Q: What is the starting design, and how does it sit on its target?

A: It is an 89-residue minibinder against a DUF2508 domain-containing protein from Eubacteriales. All structures and binding outcomes here are computed predictions, with no experimental measurements behind them.

Target sequence: MESVLKLLQRTDCAAEKKEVEKEKLLSEIKHISRMLAYNECWFQTECDSDLIDACIYQREELQARYRYLMGLAKQYGVSCAAF

Starting binder: VEQQLAKYRRYFLHQLRVVVRSSAVRRELRRIVEELGLDQLVRARDAFDELLEGGHVSDEAIVEFFEAARKLPSPEELAEVVRELRRRQ

Structure prediction before any mutation:
């Protein structure tokens, strides 16, 4: 009885850790998406050429992070249909 | 309007520097981007970002994308072009 319970606990703990890692990943993707949305507002309103360059560099950085996180999401089987 | 055109051209020129491997292809794509109007560049940006989102793309795919963008396609037509180009990668 106890060894079966401990095995079930290990299975539940491993599944819980995987679910927590998926939730953290989805949260980070959402965070990057929000940063991209703010960057778009900045792009549309900015008029200074140096700040426009800064805005573009920030977008490039965020897009690279987004691609990385999307690659991880595919490994964890998180749906890409919402993207 | 002229300021918006400069911003969108600047955006694409930055992207081409990062993603295009051949300097000869990059120079030709720069020329094409400088020919495009604001409406074309605005329509193309989201589709181009989607093209790049799937990972590395060949210089040839990028050329095909911009040739399609020159034809004043709808956003839906450009999205279909992107899907086909990704499928070929």
């Amino acid at each position: 009885m106890e060894s079966v319970l401990k095995l079930l606990q290990r299975t539940d703990c491993a599944a819980e850790k995987k679910e927590v890692e998926k939730e953290k990943l989805l949260s980070e993707i959402k965070h990057i998406s929000r940063m991209l949305a703010y960057n778009e507002c900045w792009f549309q309103t900015e008029c200074d050429s140096d700040l426009i360059d800064a805005c573009i560099y920030q977008r490039e950085e965020l897009q690279a992070r987004y691609r990385y996180l999307m690659g991880l999401a595919k490994q964890y089987g998180v749906s890409c249909a919402a993207f | 309007v002229e300021q918006q055109l400069a911003k969108y051209r600047r955006y694409f020129l930055h992207q081409l520097r990062v993603v295009v491997r051949s300097s000869a292809v990059r120079r030709e794509l720069r020329r094409i981007v400088e020919e495009l109007g604001l409406d074309q560049l605005v329509r193309a940006r989201d589709a181009f970002d989607e093209l790049l989102e799937g990972g590395h793309v060949s210089d040839e795919a990028i050329v095909e994308f911009f040739e399609a963008a020159r034809k004043l396609p709808s956003p839906e037509e450009l999205a279909e072009v992107v899907r086909e180009l990704r499928r070929r990668q």

The binder meets a largely helical surface. From its first helix, Lys7, Tyr8 and Tyr11 gather around the target's Phe43, while Arg10 and His14 reach the target's Asp53 and Ile56. From its third helix, Arg45 and Asp49 form salt bridges with the target's Glu40 and Arg59 respectively, and Glu53 rests against the target's Tyr66.

Q: What does E53L/G54M do?

A: Predicted affinity rises, and this becomes the working design. The binder's Leu53 keeps the contact with the target's Tyr66 and also lies against Gln63. In the following loop, Met54 grazes the target's Lys74, where glycine had no steady partner. Leucine's nonpolar surface plausibly suits this patch, but the replacements come together, so neither can be credited alone.

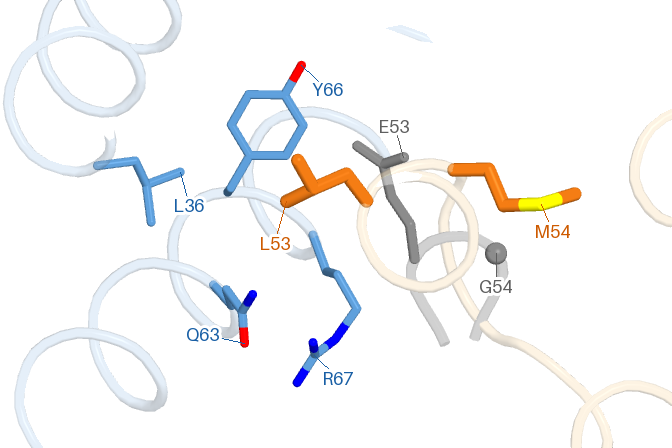
E53L/G54M near the target's Gln63 and Tyr66, with old side chains in gray, new ones in orange and target residues in blue. In every panel, a dashed line is a polar contact in that particular model; the text goes by what most predictions agree on, which may be fewer bonds.

Q: And L53A?

A: Computed binding goes down. Alanine gives up leucine's contacts with the target's Gln63 and Tyr66 and only brushes Arg67. A methyl group appears too short to cover the patch, so Leu53 stays.

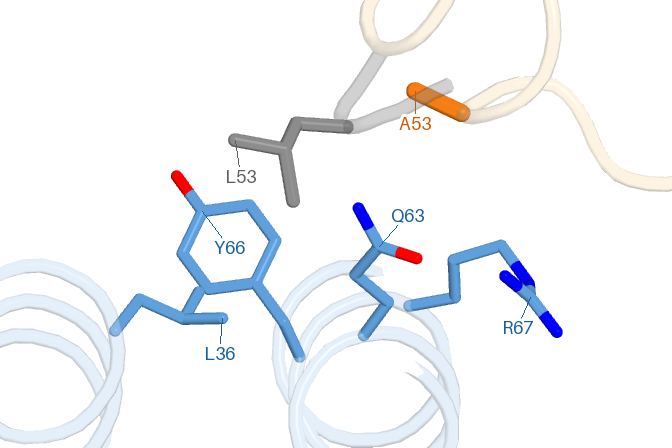
L53A beside the target's Gln63, Tyr66 and Arg67.

Q: How does R45K fare?

A: It is favored by the calculation and joins the working design. Like arginine, this third-helix lysine pairs with the target's Glu40, leans on Phe43 and sits near the positive Arg59. The contacts are the same, so they do not explain the gain.

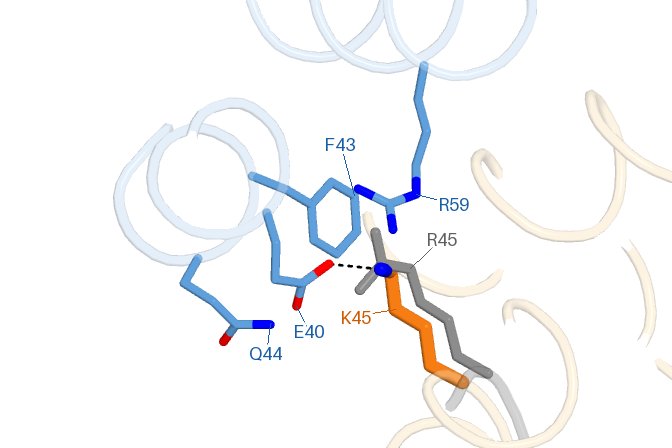
R45K with the target's Glu40, Phe43 and Arg59.

Q: What about Y11A, in the first helix?

A: That design is expected to be a weaker binder. Tyrosine spans the target's Phe43, Ile56 and Arg59, whereas alanine no longer reaches Arg59. A backbone hydrogen bond appears between the binder's Gln15 and the target's Glu60, but it seems not to make up for the broad ring. Tyr11 is kept.

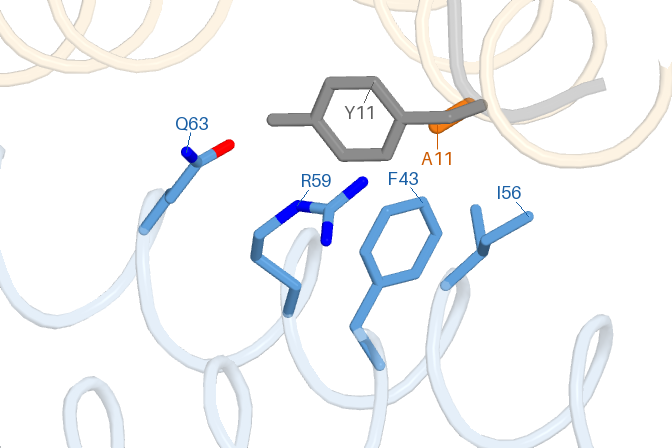
Y11A among the target's Phe43, Ile56 and Arg59.

Q: What happens with D49V?

A: Predicted affinity falls sharply. The binder's Asp49 bridges to the target's Arg59, although it also lies near the negative Glu40. Valine removes both the attraction and the repulsion and hardly meets Arg59, which suggests the attraction matters more. The binder's Arg10 also loses a hydrogen bond to the backbone of the target's Ser49.

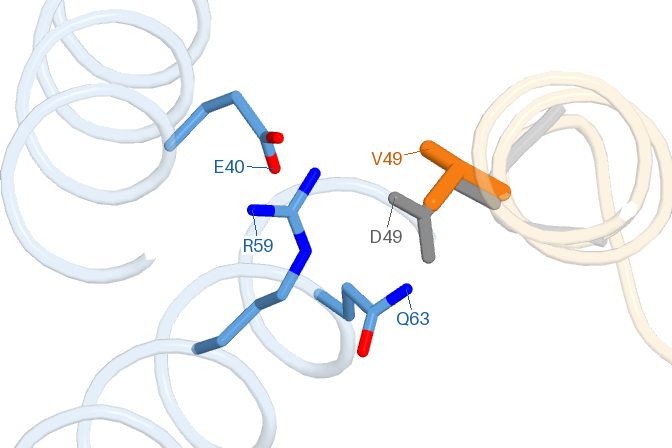
D49V near the target's Glu40 and Arg59.

Q: How does L53Y compare?

A: Predicted binding is reduced. In the working design, Leu53 nestles against the target's Leu36, Gln63 and Tyr66, while tyrosine retains only Tyr66. A flat, rigid ring may fit here less well than a branched chain. Elsewhere, the binder's Gln3 and Tyr11 gain hydrogen bonds to the target's Cys47 backbone and Arg59 respectively, and Arg10 loses its backbone bond. Leucine remains.

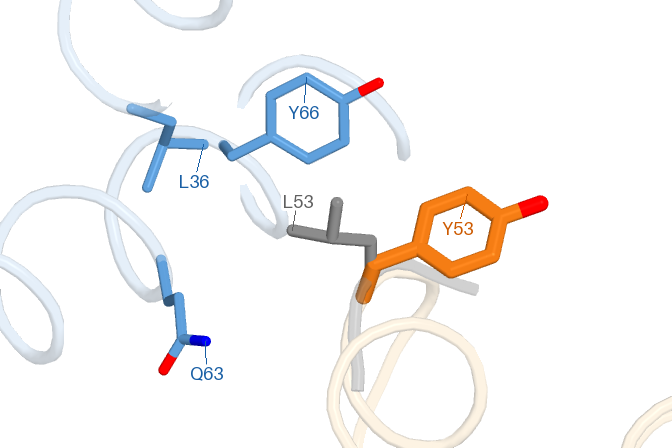
L53Y with the target's Leu36, Gln63 and Tyr66.

Q: What comes of H14I/K45E?

A: The pair is strongly disfavored by the calculation. In the first helix, Ile14 lies against the target's Ile56 and Tyr57, as histidine does. In the third, Glu45 gains a salt bridge with the target's Arg59, but faces Glu40 with a like charge and leaves Phe43. Arg10's backbone bond also goes. The charge reversal is a plausible cause, though its effect cannot be separated from that of H14I. Neither is kept.

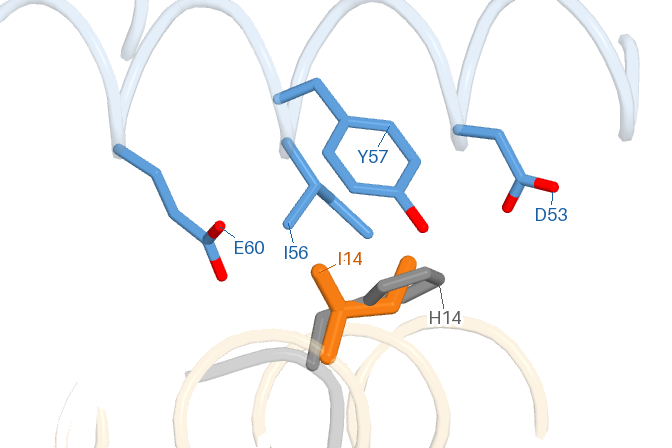
The H14I replacement near the target's Ile56 and Tyr57.

Q: And L53R?

A: Computed binding goes down. Arginine still rests on the target's Tyr66 but misses Leu36 and Gln63, just as tyrosine does. Length seems to be no substitute for leucine's shape, and a charged tip may be poorly suited to this partly nonpolar patch.

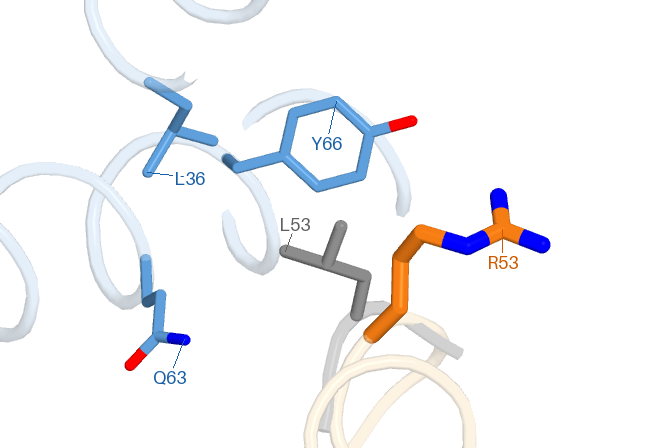
L53R beside the target's Leu36, Gln63 and Tyr66.

Q: What is the result of D49L?

A: This design is expected to be a much weaker binder. Leucine settles against the target's Gln63 but cannot form aspartate's salt bridge with Arg59. As with valine, added nonpolar surface apparently does not replace the charge pair, so the binder keeps Asp49.

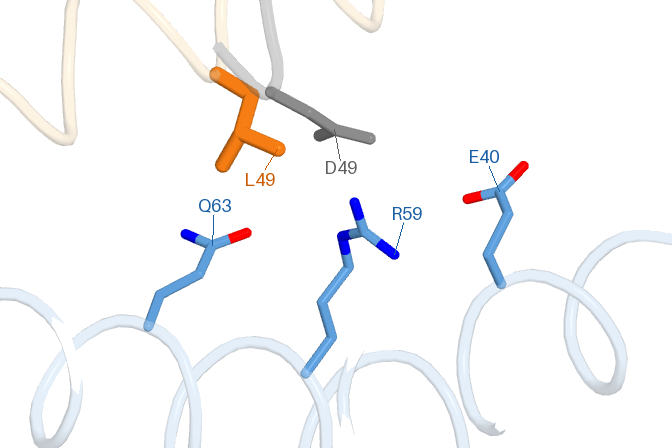
D49L with the target's Glu40, Arg59 and Gln63.

Q: How does K7R do?

A: Predicted affinity falls. This first-helix lysine donates hydrogen bonds to the backbone of the target's Phe43 and Glu46, and lies against Phe43 and Ile52. Arginine preserves those bonds but loses Ile52, and Arg10's backbone bond is lost too. The broader charged tip may prevent the chain from lying as snugly as lysine's does.

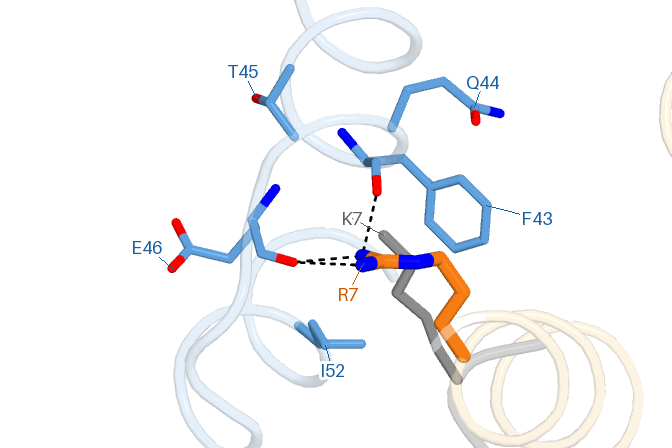
K7R near the target's Phe43, Glu46 and Ile52.

Q: What about D49E?

A: Predicted binding is essentially unchanged, and Asp49 stays. Glutamate keeps the salt bridge with the target's Arg59 and remains close to Glu40. It also lies along Arg59 and hydrogen-bonds to Gln63, while the binder's Tyr11 loses touch with Arg59 and its Asp46 no longer crowds Glu40. Charge seems to count for more than exact length. Arg10's backbone bond disappears here as well, so that loss alone is a poor explanation for the other declines.

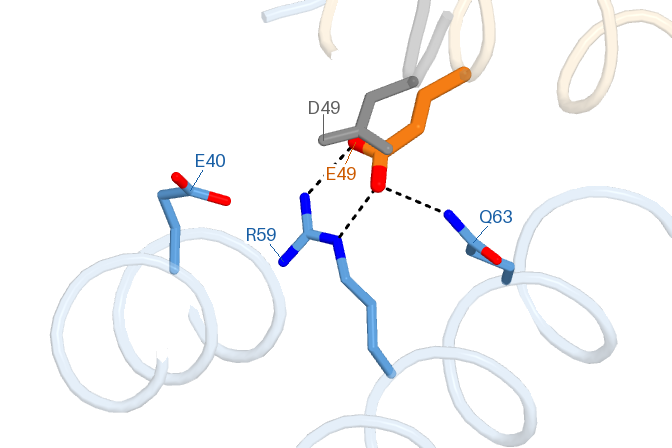
D49E among the target's Glu40, Arg59 and Gln63.

Q: And K45A?

A: Computed binding drops steeply, and the complex cannot be modelled reliably, so alanine's contacts are unknown. It has neither the charge to pair with the target's Glu40 nor lysine's long chain to lay against Phe43. Either loss could contribute, and Lys45 is retained.

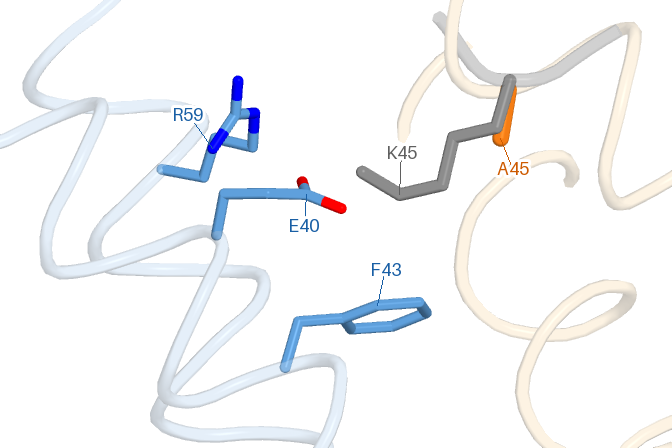
K45A laid onto the earlier design's pose, with the target's Glu40, Phe43 and Arg59.

Q: What does D46N do?

A: The calculation shows no clear preference, so the working design stands. The binder's Asp46, in the third helix, sits near the target's Glu40. Neutral asparagine removes that like-charge pairing but finds no lasting partner, and Arg10's backbone bond is again absent. The repulsion may be mild to begin with.

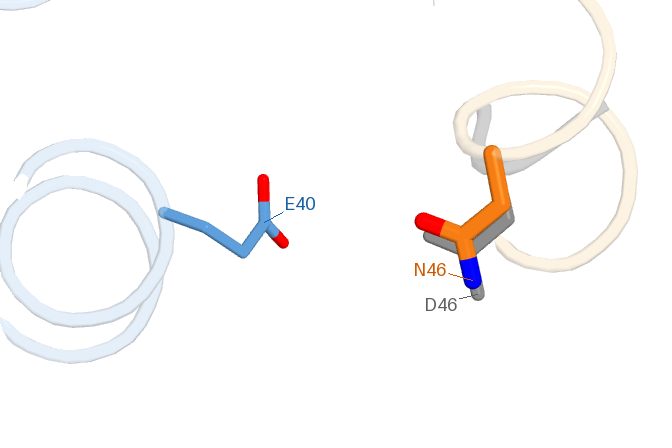
D46N near the target's Glu40.

Q: How does K7Q turn out?

A: Predicted binding is greatly reduced. Glutamine still touches the target's Phe43 and Ile52 and bonds to the Phe43 backbone, but loses the bond to the Glu46 backbone. The binder's His14 gains a hydrogen bond to the target's Glu60, while Arg10's backbone bond goes. Taken with K7R, this suggests the site favors both a positive tip for the backbone carbonyls and lysine's slim shape.

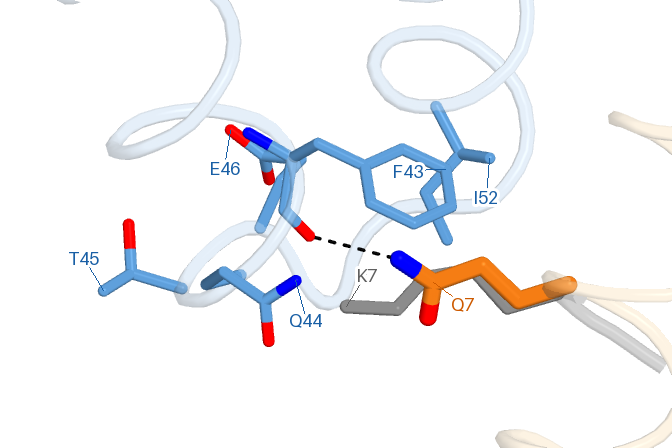
K7Q with the target's Phe43, Glu46 and Ile52.

Q: What follows from R10M?

A: Predicted affinity holds about level, and Arg10 stays. Methionine gives up the salt bridge with the target's Asp53 and the bond to the Ser49 backbone, and instead lies across Ile52, Asp53 and Ile56. The binder's Gln3 also gains a bond to the target's Cys47 backbone. These new contacts may offset the lost polar ones.

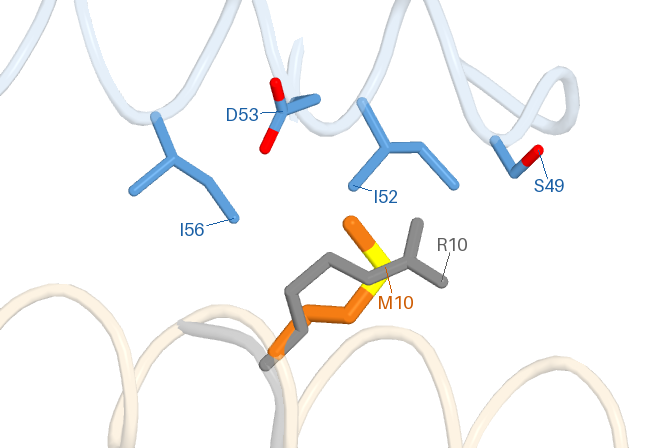
R10M beside the target's Ser49, Ile52, Asp53 and Ile56.

Q: And D49R?

A: It is heavily disfavored by the calculation. The salt bridge with the target's Arg59 gives way to two positive charges side by side. Arg10's backbone bond goes, as does the crowding between the binder's Asp46 and the target's Glu40. The result fits a need for an acid at binder position 49.

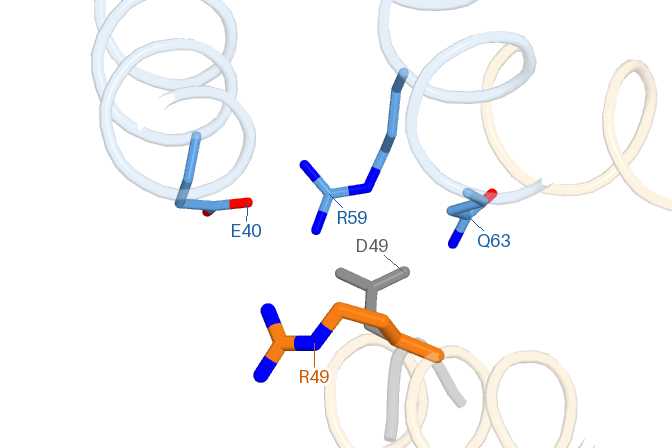
D49R near the target's Glu40 and Arg59.

Q: What happens with G55M?

A: Computed binding goes up, and the replacement enters the working design. In the loop after the third helix, glycine only skims the target's Arg67, while methionine rests on Gly71. Having no side chain, that target glycine leaves helix surface open for a flexible nonpolar chain to cover. The binder's Leu52 also comes against the target's Gln63, so the benefit may extend beyond the loop.

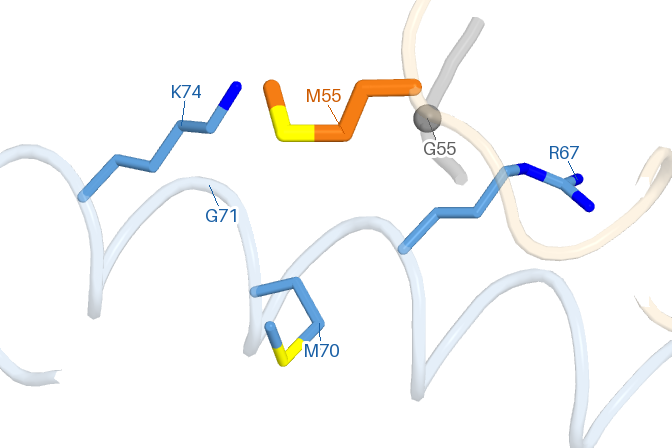
G55M with the target's Arg67, Met70, Gly71 and Lys74.

Q: How about E50Y?

A: Predicted affinity falls a long way, and no dependable binding arrangement emerges. The binder's Glu50, in the third helix, makes only glancing contact with the target's Phe83, which does not account for so large an effect. Either the added bulk or the lost charge could matter. Glutamate stays.

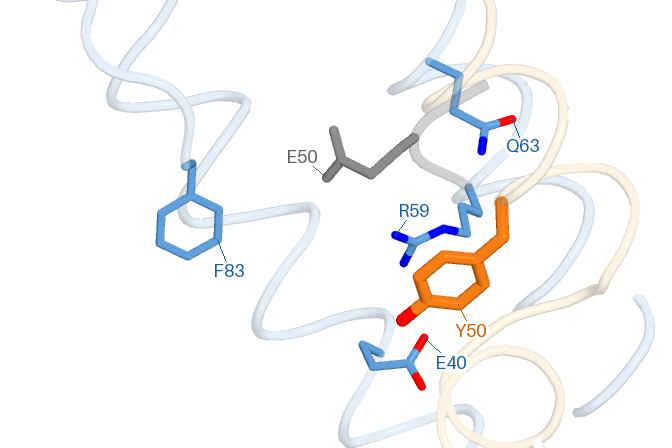
E50Y laid onto the earlier design's pose, with the target's Arg59, Gln63 and Phe83.

Q: What does L53A do with Met55 in place?

A: Predicted binding is much reduced. Alanine touches the target's Tyr66 but loses leucine's contact with Gln63, and the binder's Leu52 comes away from Gln63 too. Leu53 may help seat its neighbor, and Met55 does not appear to compensate for its absence.

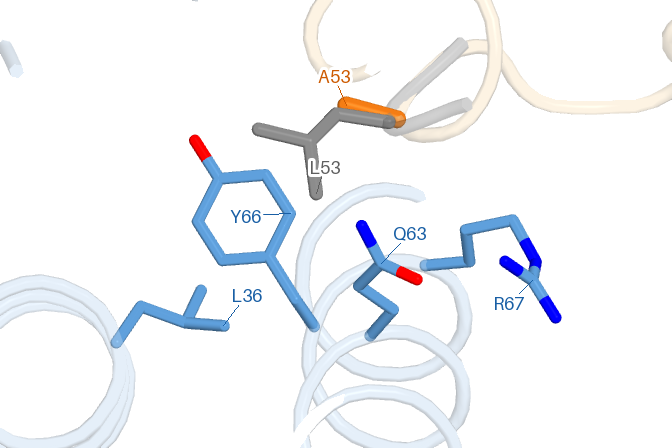
L53A in the Met55 design, near the target's Gln63 and Tyr66.

Q: Which design comes out best overall?

A: The one carrying R45K/E53L/G54M/G55M. It is expected to be a much stronger binder than the start, and its interface is predicted with confidence.

Final binder: VEQQLAKYRRYFLHQLRVVVRSSAVRRELRRIVEELGLDQLVRAKDAFDELLLMMHVSDEAIVEFFEAARKLPSPEELAEVVRELRRRQ

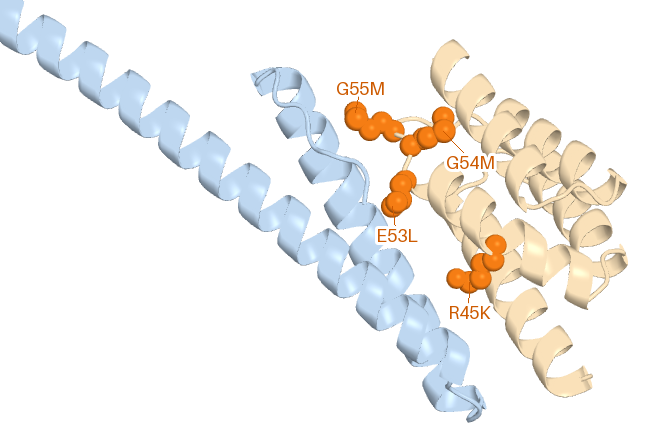
The final complex, with the target in pale blue, the binder in pale orange and side chains that differ from the start as orange spheres.

Q: What does this target want from a binder?

A: On the binder's first helix, the predictions favor Lys7, which reaches the target's backbone at Phe43 and Glu46, and a broad side chain such as Tyr11 across Phe43, Ile56 and Arg59. On the third helix, they favor complementary charges: lysine at 45 for the target's Glu40, and aspartate or glutamate at 49 for its Arg59. Further along, they favor Leu53 against the target's Gln63 and Tyr66, and Met55 over its Gly71. Met54 has no demonstrated benefit of its own.

Binder position 10 tolerates methionine, and position 46 tolerates asparagine. The predictions argue against alanine at 11, 45 or 53, arginine or glutamine at 7, nonpolar or positive side chains at 49, tyrosine at 50, and tyrosine or arginine at 53.